The target is anaphase-promoting complex subunit 10 from Wallemia, possibly one domain of it.

Target sequence: MGKSNLSSIAQWSVSSFKEGNGLECLMDPNVDTVWQSDGPQPHLITLQFTRRVSVNQVSIYFDHALDDSYTPKTFSIRAGTYLGDLQEIRHIELNQPRGWHHFALDNETRDVSSLTKNLDDSDGLSDEAKPITAFVVQLAILTNHLNGKDSHVRGLAFFAPAE

Starting binder sequence: SEKELVAAMGKLAGAILELYKEIVKAAGDKELQAQFDNLERLIKAVDDPTEEDYISIFRMLFNEFEQFVKKNQ

All structures described here, and the direction of every change in binding, were computed and have not been confirmed by measurement.

## Trial 1: L42Y

The first reference was the starting binder. Its Leu42, on helix 2, lay against the target's Ile9, Ala10 and Gln11. The replacement put a larger, aromatic side chain with a hydroxyl group there.

Against the reference, the L42Y variant's target affinity was predicted to be far lower, so Leu42 stayed. The model gave no reliable placement for Tyr42, so its new contacts cannot be read. A likely reason is size: a site that accommodates leucine may have no room for a bulkier ring.

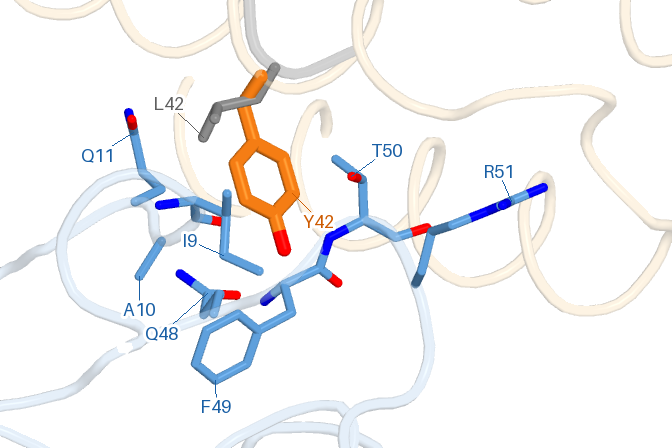
Close-up of L42Y laid onto the earlier design's pose, with the old side chain in gray, the new one in orange and target residues including Ile9, Ala10 and Gln11 in blue. Dashes in these pictures mark polar contacts in a single prediction; the text goes by what most predictions agree on, which may be fewer bonds.

## Trial 2: Y20F

Tyr20 sat on helix 1 and had no lasting contact with the target. The replacement removed only its hydroxyl group and kept the aromatic ring.

Introducing Y20F into the binder was predicted to increase its affinity for the target, and the variant became the reference. Phe20 did not touch the target either, so the contacts do not explain the gain. Perhaps the less polar ring suited the binder's own packing better.

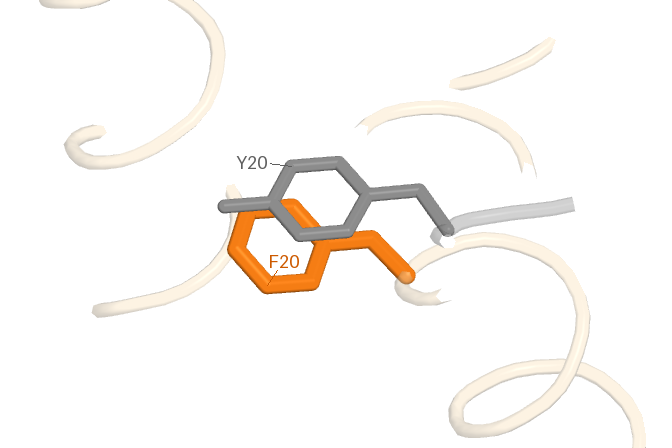
Close-up of Y20F, where no target residue is near enough to be drawn.

## Trial 3: Q35A

Gln35, on helix 2, made two hydrogen bonds to the target: one from its backbone to Gln11, and one from its side chain to the backbone of Trp12. Alanine cannot make the second.

The Q35A variant was predicted to be a far weaker binder than the reference, and Gln35 was kept. The backbone bond to Gln11 survived and Ala35 touched Ser13, but the whole binder shifted. Binder Arg41 lost its bond to the backbone of Ser8, and Leu42 lost Ile9 and Ala10. New contacts from Lys30 and Glu31 to the target's Ser16 and Phe17 apparently did not compensate. The likely cause is the loss of a polar side chain that helped hold the binder in place.

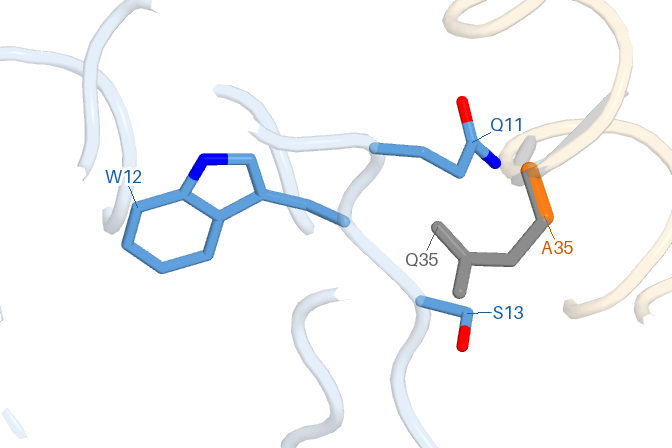
Close-up of Q35A with the old binder laid onto the new pose, showing the target's Gln11, Trp12 and Ser13.

## Trial 4: D53L/N63L

Both positions are on helix 3. Asp53 lay against the target's Arg51, and the side chain of Asn63 hydrogen-bonded to Gln48. The two replacements swapped these polar groups for greasy ones.

For the binder in complex with the target, D53L/N63L was predicted to be a strongly affinity-reducing change, and it was dropped. Neither leucine was placed reliably. Leucine offers no charge to Arg51 and no hydrogen bond to Gln48, which may explain the loss, but the pair cannot show which replacement did the harm.

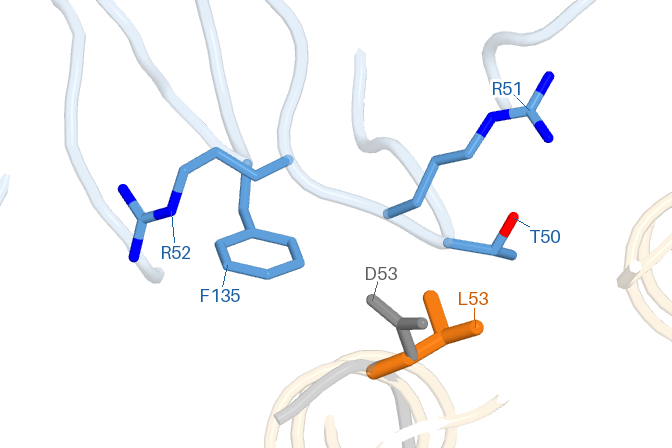
Close-up of D53L laid onto the earlier design's pose, showing the target's Thr50, Arg51, Arg52 and Phe135.

## Trial 5: N38T/R59Q

Asn38, on helix 2, hydrogen-bonded to the target's Gln11, while Arg59, on helix 3, lay against Tyr82. Threonine is shorter at its polar end than asparagine, and glutamine lacks arginine's charge and some of its length.

Against the reference, the affinity of the N38T/R59Q variant was predicted to be far lower, and neither replacement was carried forward. Neither new side chain had a dependable position. Reduced reach at both sites is a plausible reason, though the two effects cannot be separated.

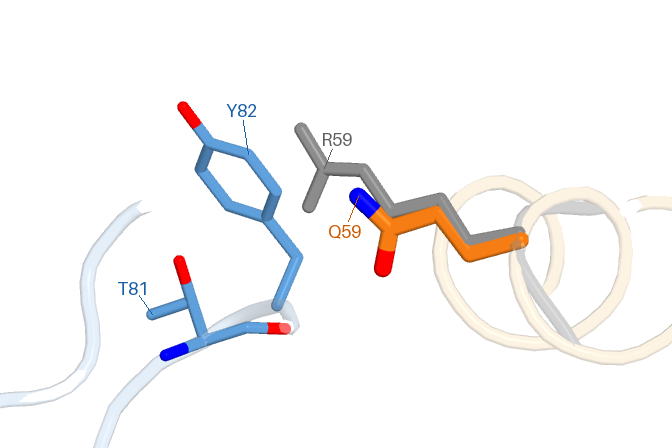
Close-up of R59Q laid onto the earlier design's pose, showing the target's Thr81 and Tyr82.

## Trial 6: M60K

Met60, on helix 3, touched four target residues: Gln11, Gln48, Phe49 and Thr50. The replacement kept a long, flexible chain but ended it in a positive charge.

Introducing M60K into the binder was predicted to decrease its affinity for the target sharply, so Met60 stayed. The model was unsure where Lys60 would go. The probable problem is the cost of burying a charge where an uncharged, greasy side chain had been in close contact.

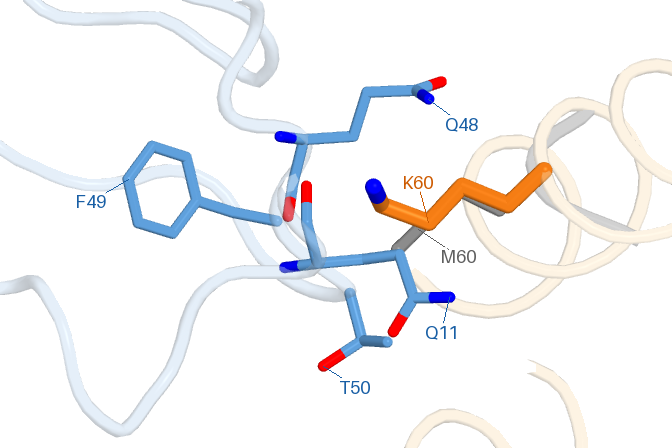
Close-up of M60K laid onto the earlier design's pose, showing the target's Gln11, Gln48, Phe49 and Thr50.

## Trial 7: Q35R

This trial returned to position 35, where Gln35 bonded to Gln11 through its backbone and to the backbone of Trp12 through its side chain. Arginine is longer and positively charged.

The Q35R variant was predicted to be a stronger binder than the reference, and it became the new one. Arg35 kept both hydrogen bonds and also lay against the side of Gln11. The extra length probably allowed that added contact without giving up the bond to Trp12.

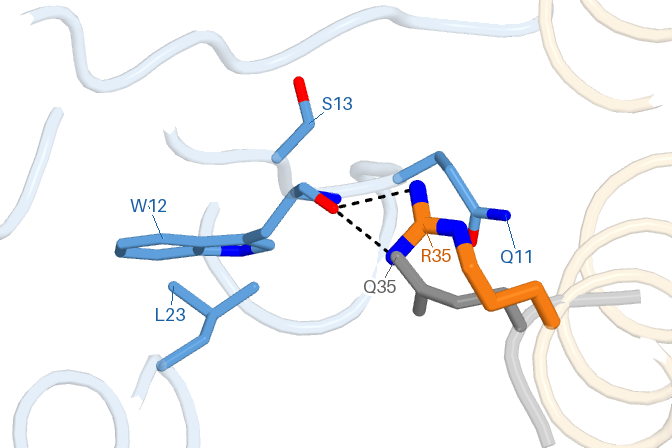
Close-up of Q35R, showing the target's Gln11, Trp12, Ser13 and Leu23.

## Trial 8: Q67M

Gln67, near the end of helix 3, had no stable contact with the target. The replacement exchanged a polar side chain for a greasy one of similar length.

For the binder in complex with the target, Q67M was predicted to be an affinity-neutral change, and the reference stood. Met67 did not reach the target either, which fits a position outside the interface.

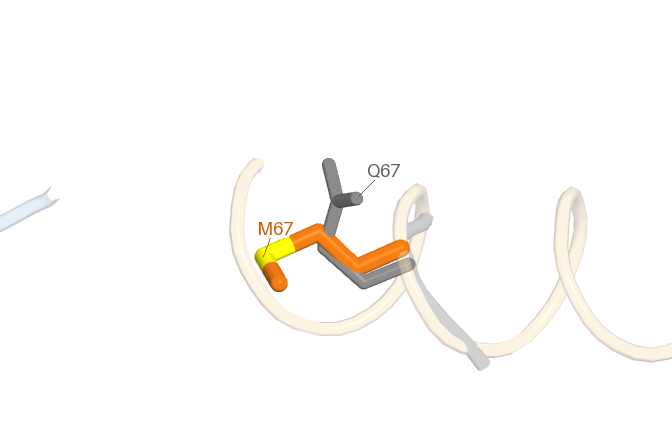
Close-up of Q67M, where no target residue is near enough to be drawn.

## Trial 9: N63T

Asn63 was now tested alone. Its side chain hydrogen-bonded to the target's Gln48, and threonine is smaller but still partly polar.

Against the reference, the N63T variant's target affinity was predicted to be similar, and Asn63 was retained. Thr63 made only slight contact with Gln48 and Leu83. The hydrogen bond to Gln48 therefore seems to contribute little by itself, or its loss was offset elsewhere.

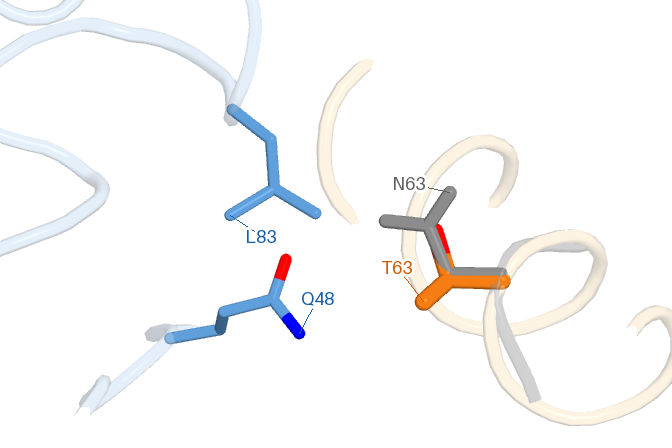
Close-up of N63T, showing the target's Gln48 and Leu83.

## Trial 10: E2R

Glu2, at the start of helix 1, did not contact the target. The replacement reversed its charge.

Introducing E2R into the binder was predicted to leave its affinity for the target about unchanged, and Glu2 remained. Arg2 made no lasting contact, so the site is probably too far away for its charge to matter much.

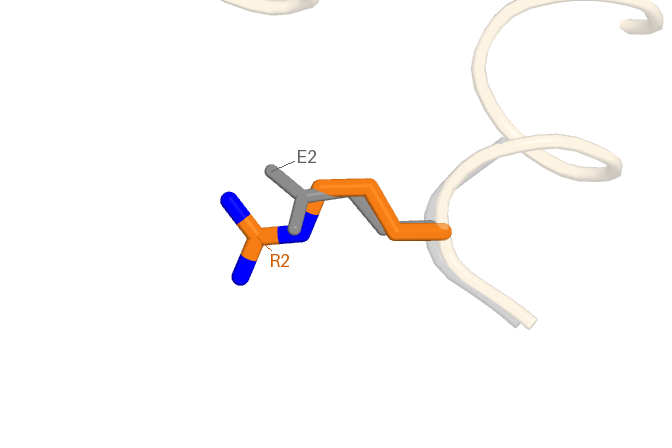
Close-up of E2R, where no target residue is near enough to be drawn.

## Trial 11: E52Y/E64Q

Both residues are on helix 3. Glu52 formed a salt bridge with the target's Arg52 and also touched Phe135, while Glu64 hydrogen-bonded to Gln11. Each replacement removed a negative charge.

The E52Y/E64Q variant was predicted to be a far weaker binder than the reference and was set aside. Neither new side chain was confidently placed. Tyrosine cannot form the salt bridge with Arg52, which may account for much of the loss, but the contribution of E64Q remains unknown.

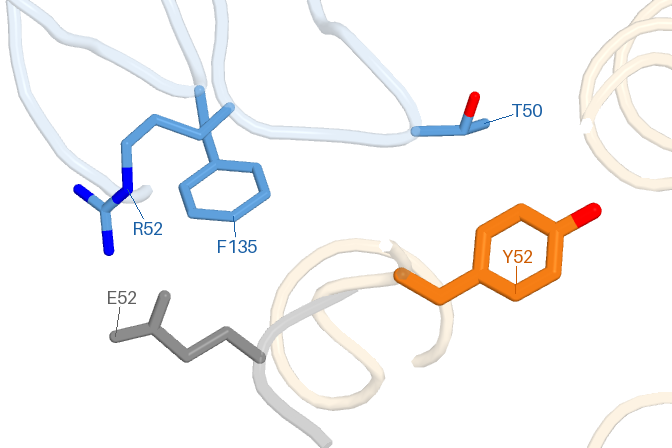
Close-up of E52Y laid onto the earlier design's pose, showing the target's Thr50, Arg52 and Phe135.

## Trial 12: F65Y

Phe65, on helix 3, had no lasting contact with the target. The replacement added one hydroxyl group.

For the binder in complex with the target, F65Y was predicted to be a strongly affinity-reducing change, and Phe65 was kept. Tyr65 did not touch the target. Elsewhere, binder Glu64 gained contact with Gln11 and Asp53 lost Arg51, changes too small to explain the result clearly. The added hydroxyl may have disturbed the binder's own packing.

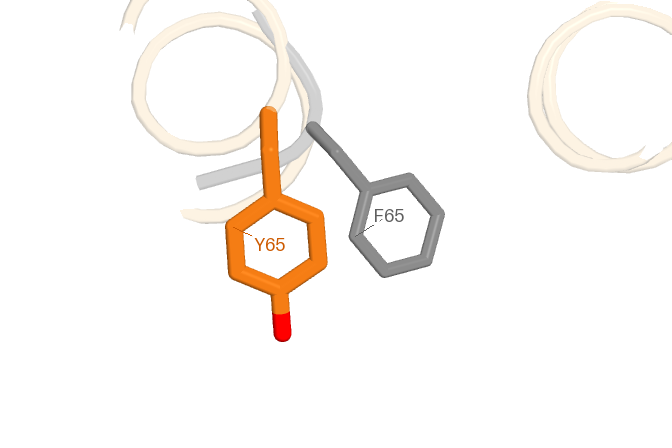
Close-up of F65Y, where no target residue is near enough to be drawn.

## Trial 13: R35N/D48E

Arg35 held Gln11 and the backbone of Trp12, as described in Trial 7. Asp48, in the loop before helix 3, had no stable contact. The replacements shortened the first side chain and lengthened the second.

Against the reference, the R35N/D48E variant was predicted to have far lower target affinity, so both original residues stayed. Asn35 only grazed Gln11, Glu48 only grazed Arg51, and the backbone of binder Leu42 lost a hydrogen bond to Thr50. Asparagine is probably too short to do arginine's job, though D48E may have contributed.

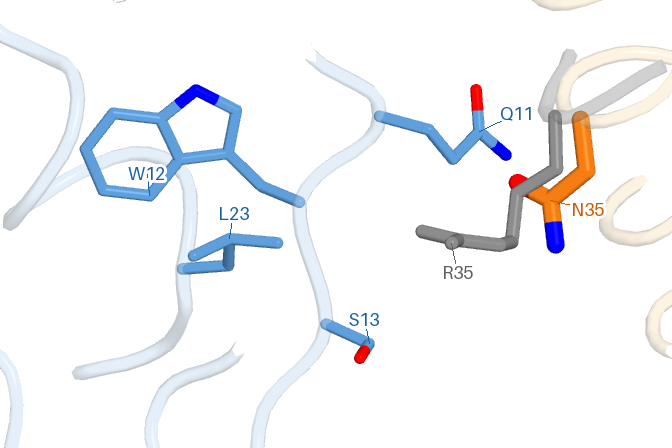
Close-up of R35N, showing the target's Gln11, Trp12, Ser13 and Leu23.

## Trial 14: D53P/R59K

Asp53 lay against the target's Arg51, and Arg59 against Tyr82. Proline removes the acid, and lysine keeps a positive charge on a different end group.

Introducing D53P/R59K into the binder was predicted to decrease its affinity for the target greatly, and the reference was unchanged. Lys59 still lay against Tyr82, but Pro53 made only a light contact with Thr50. Losing the acid beside Arg51 is the likelier cause, although the trial does not isolate it.

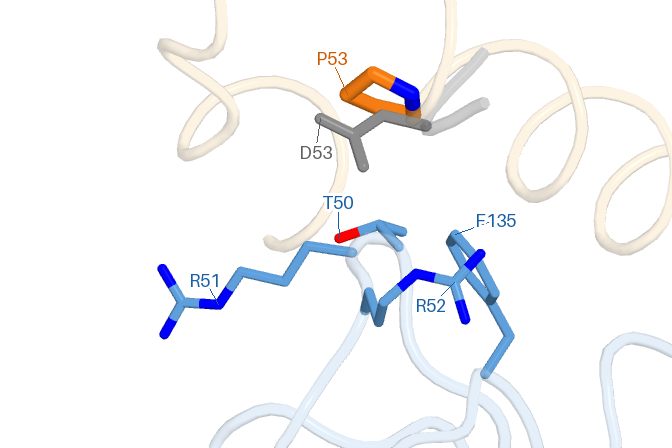
Close-up of D53P, showing the target's Thr50, Arg51, Arg52 and Phe135.

## Trial 15: R35E

Here Arg35, with its bonds to Gln11 and the backbone of Trp12, was replaced alone by a shorter side chain of opposite charge.

The R35E variant was predicted to be a weaker binder than the reference, and Arg35 remained. Glu35 kept the backbone bond to Gln11 and added a side-chain bond to the same residue, but it lost the bond to Trp12's backbone. That lost bond is a reasonable explanation.

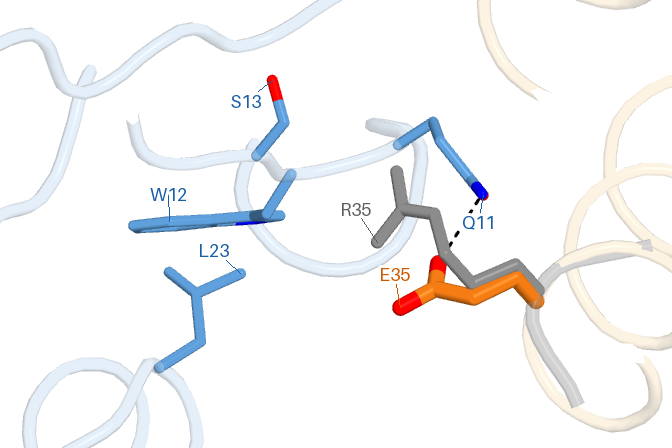
Close-up of R35E, showing the target's Gln11, Trp12, Ser13 and Leu23.

## Trial 16: V46N/R59H

Val46, in the loop after helix 2, lay against the target's Thr50, and Arg59 lay against Tyr82. The replacements introduced a polar side chain at 46 and an aromatic ring at 59.

For the binder in complex with the target, V46N/R59H was predicted to be an affinity-enhancing change, and both replacements entered the reference. The side chain of Asn46 hydrogen-bonded to the backbone of Thr50, and His59 still touched Tyr82. Asp53 gained Thr50 and Asn63 gained Leu83, while Arg35, Arg41 and Leu42 each lost a contact. The new bond from Asn46 may have helped, but the pair cannot be separated.

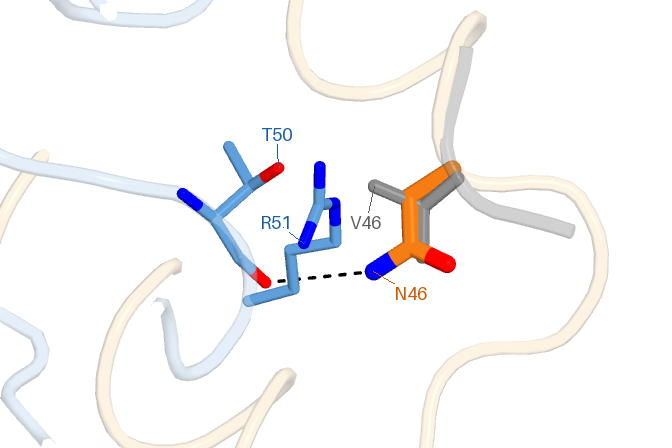
Close-up of V46N, showing the target's Thr50 and Arg51.

## Trial 17: E64R

Glu64 hydrogen-bonded to the target's Gln11. The replacement was longer and reversed the charge.

Against the reference, the E64R variant's target affinity was predicted to be far lower, and Glu64 stayed. Yet Arg64 kept a bond to Gln11, lay against it, and gained a bond to the backbone of Trp12. The contacts therefore do not explain the loss. One possibility is repulsion from Arg35, which works on the same two target residues.

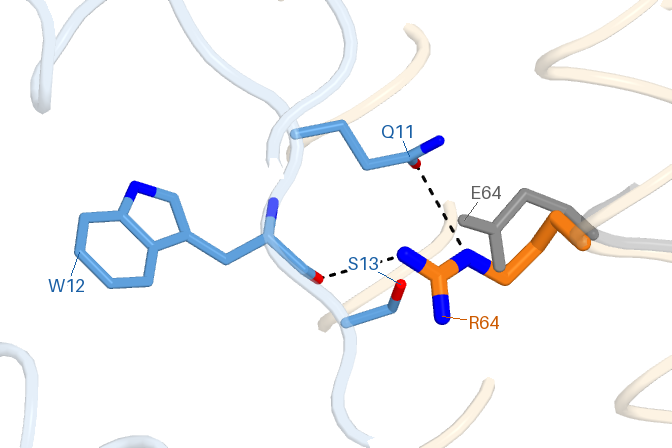
Close-up of E64R, showing the target's Gln11, Trp12 and Ser13.

## The final design

The best design overall was the variant from Trial 16, which carries Y20F/Q35R/V46N/R59H. It was predicted to bind far more strongly than the starting binder.

Final binder sequence: SEKELVAAMGKLAGAILELFKEIVKAAGDKELQARFDNLERLIKANDDPTEEDYISIFHMLFNEFEQFVKKNQ

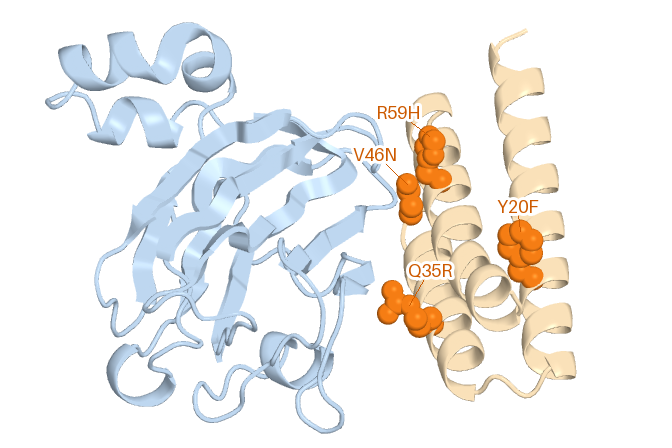
The whole final complex, with the target in pale blue, the binder in pale orange and the side chains that differ from the start as orange spheres.

## What this target wants from a binder

The predictions favor a binder that uses helices 2 and 3, and the loop between them, to grip the target's strand residues Gln11, Trp12, Gln48 and Phe49 and its loop residues Ile9, Ala10, Thr50, Arg51 and Arg52.

Position 35 has the clearest lesson. A long side chain that can bond to the backbone of Trp12 is favored: arginine was predicted better than glutamine, and glutamic acid worse than arginine. Alanine did badly, as did asparagine, though the latter was tested with D48E.

Positions 42 and 60 favor greasy, flexible side chains. Leucine at 42 should not give way to tyrosine, nor methionine at 60 to lysine.

Facing Arg51 and Arg52, acids at 53 and 52 look valuable, but every replacement there was tested as part of a pair. Glutamic acid at 64 is favored over arginine, even though arginine made more contacts. Asparagine at 63 tolerated threonine. Asparagine at 46 and histidine at 59 are favored as a pair only, facing Thr50 and Tyr82.

Finally, residues away from the target can still matter. Phenylalanine was favored over tyrosine at both 20 and 65, while changes at 2 and 67 made little difference.